The target is an HxlR-family transcriptional regulator from Bacteroidota, possibly one domain of it.

Target sequence: MKTNEYDTYSCPVGKTIGLISGRWKPIILYLIQHDINRFGLLQKRMPKISRKVLTEQLRDLENQGLIDREVRVSSYPQEVFYSLTEKGSSLRMLIDQIFNWGTVNILDEPSRKMAVDLLIDHH

Starting binder sequence: GLTKEQLKELEDRGEKVYEKLNEQEDTPEDKLDIINEYLRDIEDALKNGESVFNIITKEEIKEYKEYFLKKYEKNEEIKKEVKKFFDLLLEYHQ

Predicted starting complex, target first:
Amino acid sequence: MKTNEYDTYSCPVGKTIGLISGRWKPIILYLIQHDINRFGLLQKRMPKISRKVLTEQLRDLENQGLIDREVRVSSYPQEVFYSLTEKGSSLRMLIDQIFNWGTVNILDEPSRKMAVDLLIDHH
Amino acid sequence: GLTKEQLKELEDRGEKVYEKLNEQEDTPEDKLDIINEYLRDIEDALKNGESVFNIITKEEIKEYKEYFLKKYEKNEEIKKEVKKFFDLLLEYHQ
């Protein structure tokens, strides 16, 4: 008789959280889905992340199949932007719900306004 | 091509330029993109042995150098780091 034991090593909740875990990956995905999708744009929205860490996070997300790095022009330096893959796009609602839950349950009112303002292009 | 020591020197100088530019509120995002792409090419050359100067010309290096020196003409620290990085790029482009 097979037991009702849940296989924790194959748990989809655990696997999914592990895929996008860390301080920066969920934030990067959230920014990219809001068209903040070039390296310099991401850097400006995350001033505390170092260039090397941002590069590493973006390469990890690309290797995980969640984003694509697209090159638009042949001249150097080439024009480069990031976009969500189909797999990355399927995470959009989950990332939105994490943002909303955090806004209601973690942030105070000034911090909520700041979080929204960082998504808006002021220039 | 360039030696690993030369590439590490370029990487160190480029990282310093990036850091100083990123500290400035008024640095345009596409200019951070420019320095980052140079650094990405240098890093790939360190890892894979690819050439760092396949498509970049001396003329482009000179143009970016002059842009950054003019934009930050009142910031001696940035001008110093920009000169060091871009002069080294020009030297090694030979």

Every structure and every effect on binding described here comes from a computer model's prediction; none of it has been measured at the bench.

## Trial 1: positions 18, 44 and 56

Tyr18, in the binder's first helix, lies against the target's Phe39, Gln43 and Arg51 and hydrogen-bonds to Gln43. Asp44, in helix 2, forms a salt bridge with the target's Arg59, while Ile56, in a loop, just grazes its Tyr76. Can the p.Tyr18Trp, p.Asp44Gln, p.Ile56Met mutant out-bind the parent sequence, which for now is the starting design?

Prediction: No, it falls far short, and the parent sequence stays. Trp18 keeps its three neighbors but loses the hydrogen bond, Gln44 scarcely reaches Arg59, and Met56 finds no lasting contact. A likely reason is that neutral glutamine cannot replace aspartate's charge beside an arginine, though the three edits are not separated.

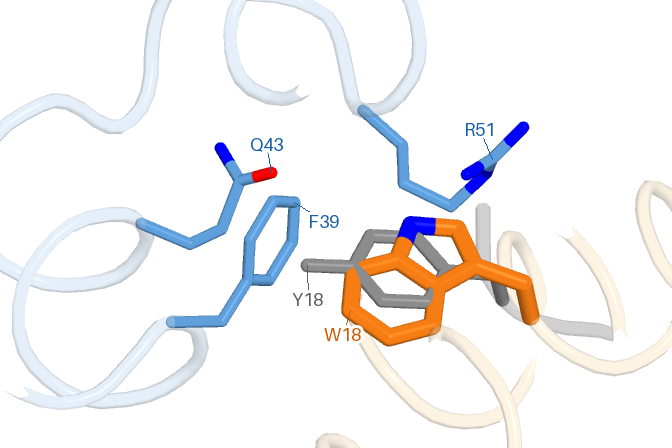
Close-up of p.Tyr18Trp near the target's Phe39, Gln43 and Arg51, with the old side chain gray, the new one orange and the target's residues blue. Throughout, dashed lines are the polar contacts of just the one model drawn; the text counts only contacts that most of the models share.

## Trial 2: positions 33, 37 and 40

All three residues sit in helix 2. Asp33 pairs with the target's Arg38, and its side chain hydrogen-bonds to the backbone of Gly40. Glu37 pairs with Arg69 and rests on Val80. Arg40 lies against Arg69, with the like charge of Arg59 also close. Assume p.Asp33His, p.Glu37Ala and p.Arg40Gly were introduced. Is binding to the target predicted to drop?

Prediction: Yes, sharply. The parent sequence stays. The model finds no reliable placement for this mutant, so its new contacts can't be read. The loss of two acidic side chains that faced arginines probably contributes.

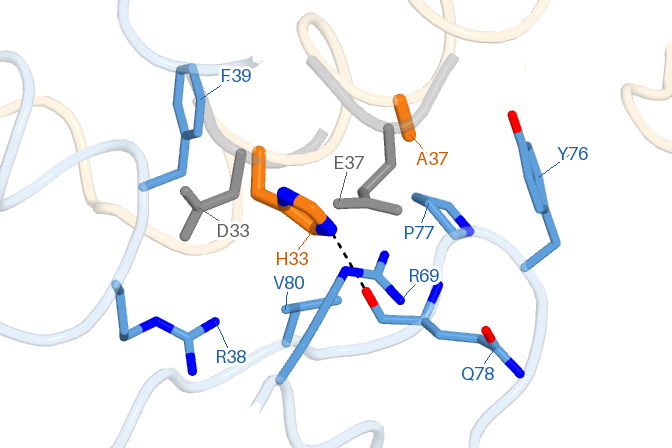
Close-up of p.Asp33His and p.Glu37Ala, with the target's Arg38, Phe39, Arg69, Tyr76, Pro77, Gln78 and Val80.

## Trial 3: positions 25 and 43

Glu25, in the loop before helix 2, uses its backbone to hydrogen-bond to the target's Lys44. Glu43, in helix 2, forms a salt bridge with the target's Arg51. What is the expected affinity change for the p.Glu25Gln, p.Glu43Lys mutant?

Prediction: A large decrease, so the parent sequence is unchanged. Lys43 makes no steady contact, Gln25 only brushes Lys44, and the binder's Glu15 no longer rests on Arg51. The likely reason is charge: lysine is positive, and so is the arginine it would have to face.

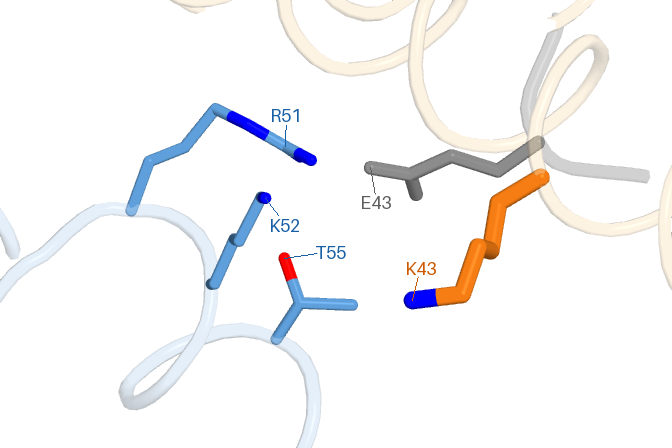
Close-up of p.Glu43Lys, with the target's Arg51, Lys52 and Thr55.

## Trial 4: positions 26 and 41

Asp26 is in the loop before helix 2, and Asp41 is within that helix. Neither touches the target steadily. Thinking about p.Asp26Asn and p.Asp41Gly for the binder: are they worth it?

Prediction: Probably, yes. A gain in binding is predicted, and both edits are carried forward. Yet Asn26 and Gly41 make no steady contact either, so the contacts don't explain the gain. Both edits remove a negative charge, but whether that matters here remains open.

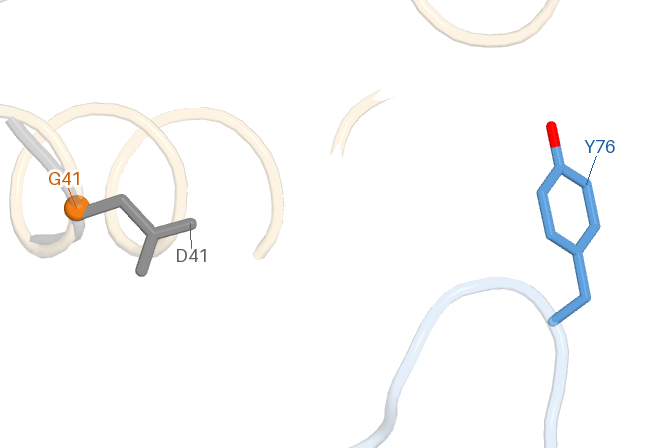
Close-up of p.Asp41Gly, with the target's Tyr76.

## Trial 5: positions 15, 37 and 63

Glu15, in helix 1, rests on the target's Arg51 and Lys52 and pairs with Arg51. Glu37 pairs with Arg69 and touches Val80. Glu63, in helix 3, hydrogen-bonds to Tyr76. Does the p.Glu15Tyr, p.Glu37Leu, p.Glu63Leu mutant still hold onto the target as well as the parent sequence, now carrying Asn26 and Gly41?

Prediction: No, it holds on far less well, and the parent stays. Leu37 rests on the target's Gln78 and Val80, Leu63 lies against Tyr76, and the binder's Arg40 gains a salt bridge with Glu62. Tyr15, however, has no steady contact. Tyrosine carries no negative charge to offer Arg51, which may be part of the cost.

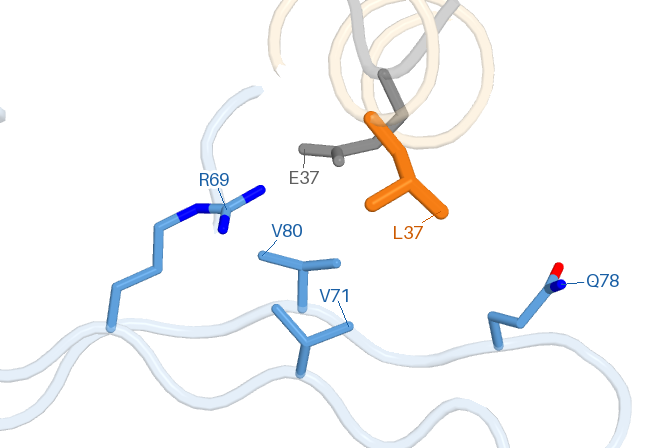
Close-up of p.Glu37Leu, with the target's Arg69, Val71, Gln78 and Val80.

## Trial 6: positions 29 and 64

Glu29, at the start of helix 2, pairs with the target's Arg38 and rests on Gly40 and Leu41. Tyr64, in helix 3, merely skims Pro77. Do p.Glu29Asp and p.Tyr64Met do anything to binding at all?

Prediction: Yes, they weaken it, and the parent sequence remains. Asp29 now only grazes Arg38, and Met64 does no more than Tyr64 did. Elsewhere, the binder's Tyr18 and Asn22 stop resting on the target's Gln43, while Pro28 settles against Gly40 and Leu41. Aspartate is shorter than glutamate, which may explain its poorer reach in this pose.

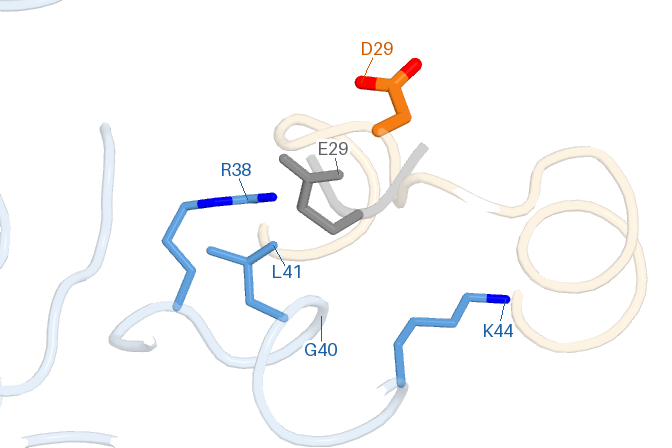
Close-up of p.Glu29Asp, with the target's Arg38, Gly40, Leu41 and Lys44.

## Trial 7: positions 28, 33 and 43

Pro28, in the loop before helix 2, grazes the target's Lys44. Asp33 pairs with Arg38, and its side chain hydrogen-bonds to the backbone of Phe39 and Gly40. Glu43 pairs with Arg51. Can the p.Pro28Gln, p.Asp33Tyr, p.Glu43Trp mutant out-bind the parent sequence?

Prediction: No, it falls far short, and nothing is carried forward. The modelled pose is too uncertain to yield contacts. Tyrosine and tryptophan bring bulk but no negative charge, so the pairings with Arg38 and Arg51 have no replacement, a plausible cause of the loss.

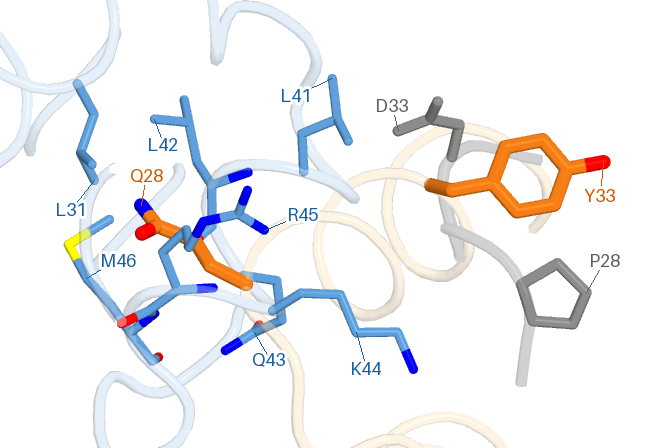
Close-up of p.Asp33Tyr and p.Pro28Gln, the mutant laid onto the earlier design's pose, with the target's Leu31, Leu41, Leu42, Gln43, Lys44, Arg45 and Met46.

## Trial 8: positions 29 and 37

Glu29 still pairs with the target's Arg38 and rests on Gly40 and Leu41; Glu37 pairs with Arg69 and touches Val80. Assume p.Glu29Asp and p.Glu37Leu were introduced together. Is binding to the target predicted to drop?

Prediction: Yes, it is predicted to drop, and the parent sequence stays. Asp29 pairs with Lys44 instead of Arg38, and Leu37 rests on Val71 and Val80. The binder's Arg40 gains a salt bridge with Glu62, but Tyr18 and Asn22 lose their packing against Gln43, and Thr27's backbone loses its hydrogen bond to Lys44. Those losses may outweigh the gains.

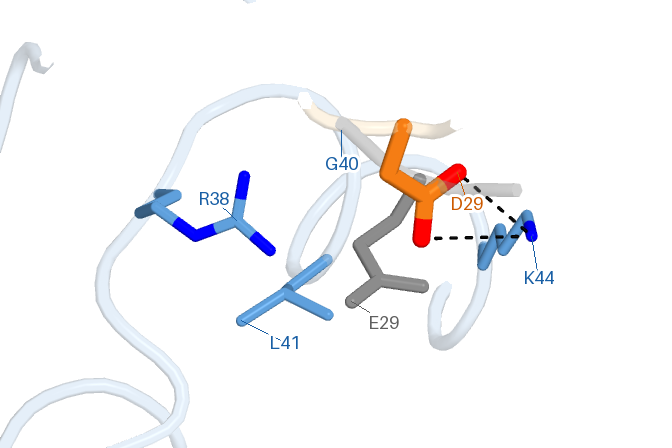
Close-up of p.Glu29Asp, with the target's Arg38, Gly40, Leu41 and Lys44.

## Trial 9: positions 26 and 40

Asn26 has no steady contact, and p.Asn26Asp would restore the starting residue. Arg40 lies against the target's Arg69, with Arg59 near too, although all three are positive. What is the expected affinity change for the p.Asn26Asp, p.Arg40Leu mutant?

Prediction: A decrease; the parent sequence is kept. Asp26 still touches nothing steadily, and Leu40 only skims Arg51, Thr55, Arg59 and Arg69. Removing a like charge might have seemed helpful, but leucine is shorter than arginine and cannot form its polar contacts, which may be why it does not pay here.

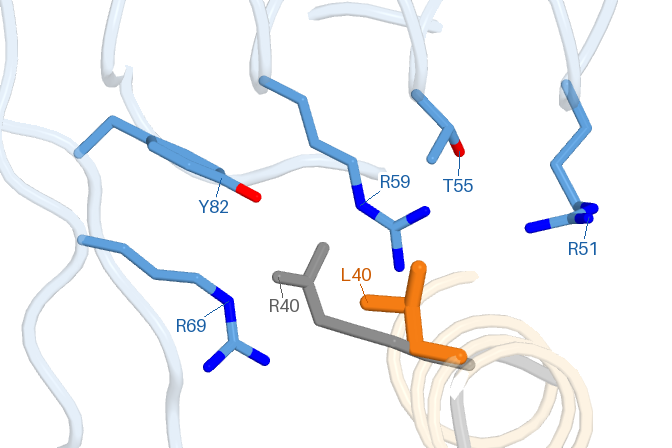
Close-up of p.Arg40Leu, with the target's Arg51, Thr55, Arg59, Arg69 and Tyr82.

## Trial 10: positions 18, 24 and 55

Tyr18 has its old role: resting on the target's Phe39, Gln43 and Arg51, with a hydrogen bond to Gln43. In the loops, Gln24 grazes Lys44 and Ile55 grazes Gln78. Thinking about p.Tyr18Trp, p.Gln24Trp and p.Ile55Gln for the binder: are they worth it?

Prediction: Probably not; binding is predicted to fall a long way, and the parent stays. Trp18 again keeps its neighbors but not the hydrogen bond. Trp24 still only grazes Lys44, and Gln55 loses steady contact. Around them, Glu15 comes away from Arg51 and Lys52, and Asn22 from Gln43. Tryptophan's greater bulk may disturb this packing.

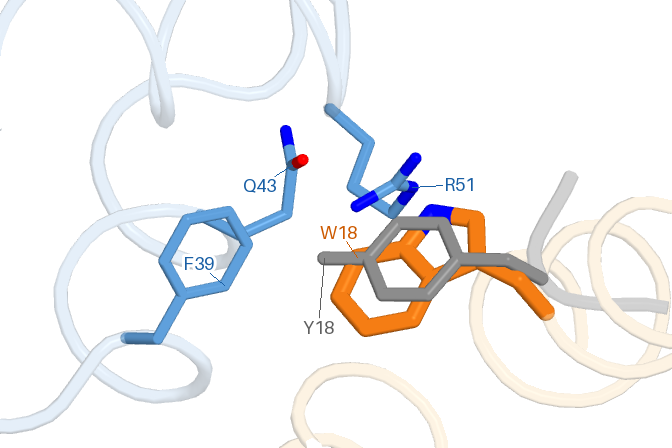
Close-up of p.Tyr18Trp, with the target's Phe39, Gln43 and Arg51.

## Trial 11: positions 27, 56 and 60

Thr27, in the loop before helix 2, hydrogen-bonds to the target's Lys44 through its backbone. Ile56, in a later loop, has no steady contact, and Glu60, in helix 3, rests on Tyr76. Does the p.Thr27Val, p.Ile56Thr, p.Glu60Asp mutant still hold onto the target as well as before?

Prediction: Yes, and even better. All three edits are carried forward. Val27 keeps the backbone bond and also rests on Lys44, which gains a hydrogen bond from Asn26 and a salt bridge from Glu29, though Glu25's backbone bond is lost. Asp60 just grazes Tyr76, and Thr56 touches nothing steadily. Fuller contact around Lys44 is the likeliest reason, but no single edit can claim it.

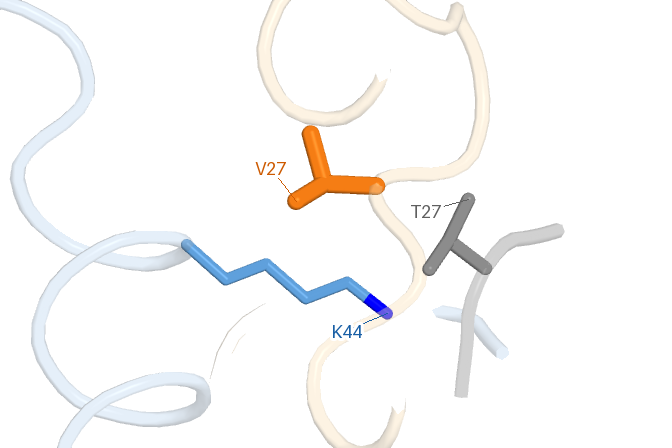
Close-up of p.Thr27Val, the old binder laid onto the new pose, with the target's Lys44.

## Trial 12: positions 43 and 44

These helix 2 neighbors each hold an arginine of the target: Glu43 pairs with Arg51, Asp44 with Arg59. Do p.Glu43Arg and p.Asp44Glu do anything to binding at all?

Prediction: Yes, they weaken it greatly, and the parent sequence stays. No trustworthy pose emerges, so the new contacts are unknown. Arginine at 43 would set positive charge against Arg51, a probable cause. Glutamate at 44 keeps its charge, so its share is unclear.

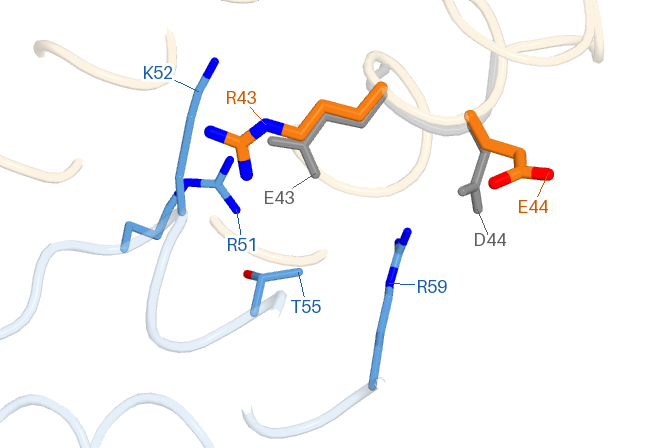
Close-up of p.Glu43Arg and p.Asp44Glu, the mutant laid onto the earlier design's pose, with the target's Arg51, Lys52, Thr55 and Arg59.

## Trial 13: positions 15, 30 and 33

Here every edit swaps one acid for the other. Glu15 rests on the target's Arg51 and pairs with it, Asp30 grazes Arg38, and Asp33 pairs with Arg38 while its side chain hydrogen-bonds to the backbone of Gly40. Can the p.Glu15Asp, p.Asp30Glu, p.Asp33Glu mutant out-bind the parent sequence?

Prediction: No, it falls far short, leaving the parent in place. Yet Asp15 pairs with Arg51 and Lys52, and Glu33 keeps both of its polar contacts while resting on Arg38, Phe39 and Gly40. Glu30 has no steady contact. Asn26 and Val27 lose contacts with Lys44, and Leu32 leaves Gly40. Since the charges are unchanged, side-chain length may be what disturbs the fit.

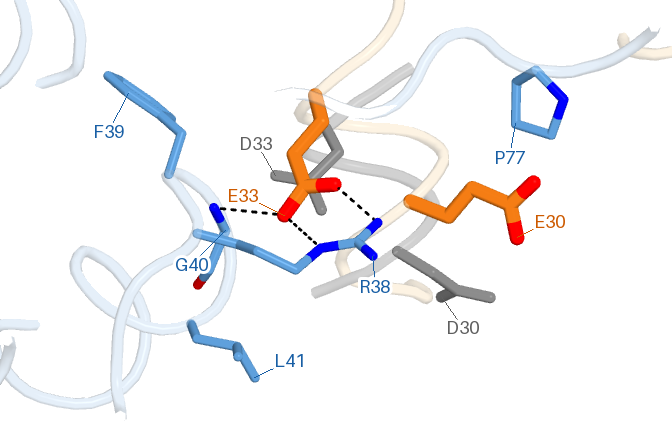
Close-up of p.Asp33Glu and p.Asp30Glu, with the target's Arg38, Phe39, Gly40, Leu41 and Pro77.

## Trial 14: positions 22, 30 and 39

Asn22, in helix 1, rests on the target's Gln43. In helix 2, Asp30 grazes Arg38 and Leu39 rests on Arg51. Assume p.Asn22Asp, p.Asp30Tyr and p.Leu39Phe were introduced. Is binding to the target predicted to drop?

Prediction: Yes, steeply, and the parent sequence remains. The mutant's placement is unreliable, so contacts offer no explanation. The two aromatic rings are bulkier than what they replace and may fit poorly, but that is only a guess.

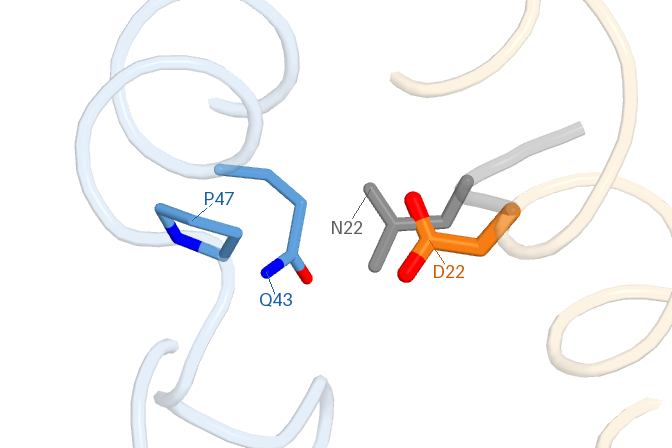
Close-up of p.Asn22Asp, with the target's Gln43 and Pro47.

## Trial 15: positions 29, 43 and 64

Glu29 now pairs with the target's Lys44 and rests on Gly40 and Leu41. Glu43 pairs with Arg51. Tyr64 rests on Tyr76 and Pro77, and its side chain hydrogen-bonds to the backbone of Tyr76. What is the expected affinity change for the p.Glu29Asp, p.Glu43Met, p.Tyr64His mutant?

Prediction: A large decrease; the parent sequence stays. Again there is no dependable pose to read. Methionine is uncharged and cannot pair with Arg51, which probably hurts, while the shares of Asp29 and His64 stay hidden.

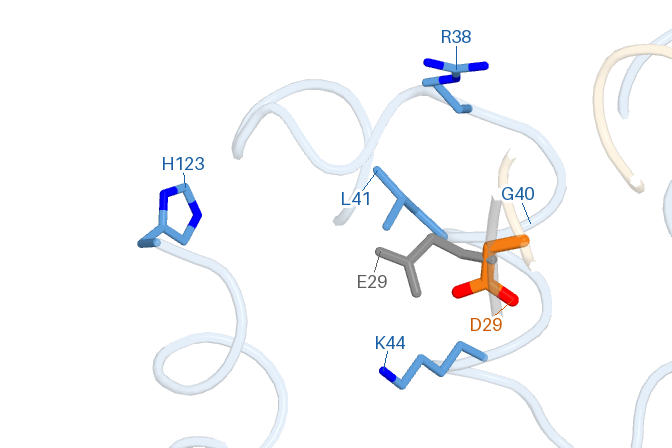
Close-up of p.Glu29Asp, with the target's Arg38, Gly40, Leu41, Lys44 and His123.

## Trial 16: positions 29, 37 and 52

Glu29 is as just described. Glu37 pairs with the target's Arg69, and Val52, in the loop after helix 2, has no steady contact. Thinking about p.Glu29Asp, p.Glu37Leu and p.Val52Ala for the binder: are they worth it?

Prediction: Probably, yes. A gain in binding is predicted, and the three edits are carried forward. Asp29 pairs with both Arg38 and Lys44, still resting on Gly40 and Leu41. Leu37 rests on Gln78, Arg40 gains a salt bridge with Glu62 and a hydrogen bond to Tyr82, and Asp60 hydrogen-bonds to Gln78. Ala52 touches nothing steadily. Asp29's double pairing may help, but the first two edits fell short in an earlier parent, so the changed background, Ala52 or both must matter.

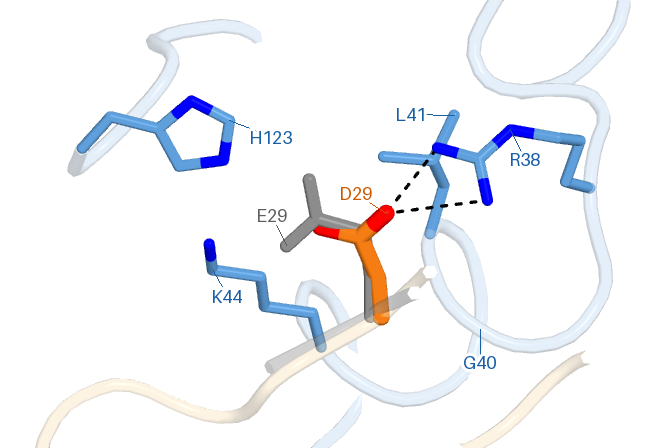
Close-up of p.Glu29Asp, with the target's Arg38, Gly40, Leu41, Lys44 and His123.

## Trial 17: positions 15 and 30

Glu15 rests on the target's Arg51 and pairs with it; Asp30 grazes Arg38. Does the p.Glu15Lys, p.Asp30Glu mutant still hold onto the target as well as before?

Prediction: No, it holds on far less well, and the parent sequence stands. The model gives no confident placement. Lysine at 15 would bring positive charge towards Arg51 and Lys52, a likely source of trouble.

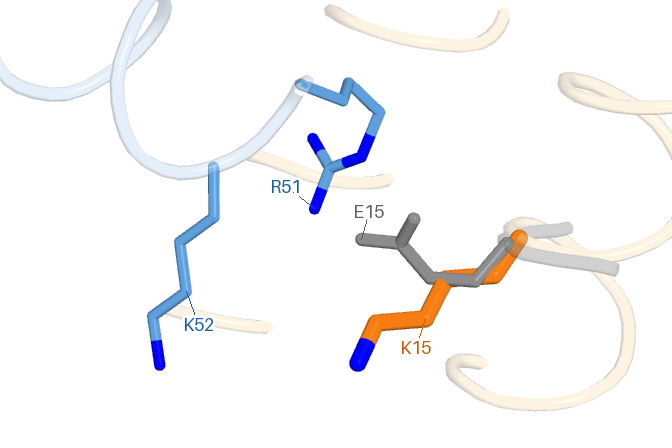
Close-up of p.Glu15Lys, with the target's Arg51 and Lys52.

## The best sequence

The best design is the Trial 16 mutant, predicted to bind far better than the starting design, with eight edits in all.

Final binder sequence: GLTKEQLKELEDRGEKVYEKLNEQENVPDDKLDIINLYLRGIEDALKNGESAFNITTKEDIKEYKEYFLKKYEKNEEIKKEVKKFFDLLLEYHQ

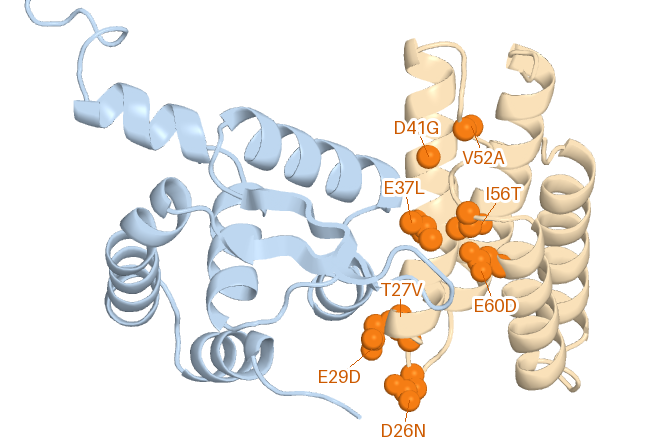
The whole final complex, with the target pale blue, the binder pale orange and the side chains that differ from the start shown as orange spheres.

## What does this target want from a binder?

First, negative charge facing its arginines and lysine. The predictions favor glutamate at 15 and 43 for Arg51, and aspartate at 33 for Arg38 and at 44 for Arg59. Every replacement tried at these four positions came with a large predicted loss, even acid-for-acid swaps at 15, 33 and 44, so length may matter as well as charge. All had companion edits, so the evidence is strong in pattern but not isolated. Positive charge at 15 or 43 is best avoided.

Second, a polar aromatic at 18. Tyrosine both packs and hydrogen-bonds to Gln43; tryptophan lost that bond in two losing mutants. Arginine at 40 also looks worth keeping despite its positive neighbors, since it can reach Glu62 and Tyr82.

Third, close contact around Lys44, where Asn26, Val27 and Asp29 feature in the winning mutants. Aspartate at 29 and leucine at 37 depend on context: together they lost in one background and won in another. At 64, tyrosine is favored over methionine and histidine, again with companions clouding the view.

Finally, some gains came with edits that touch nothing, such as those at 41 and 52. Contacts alone don't explain every prediction.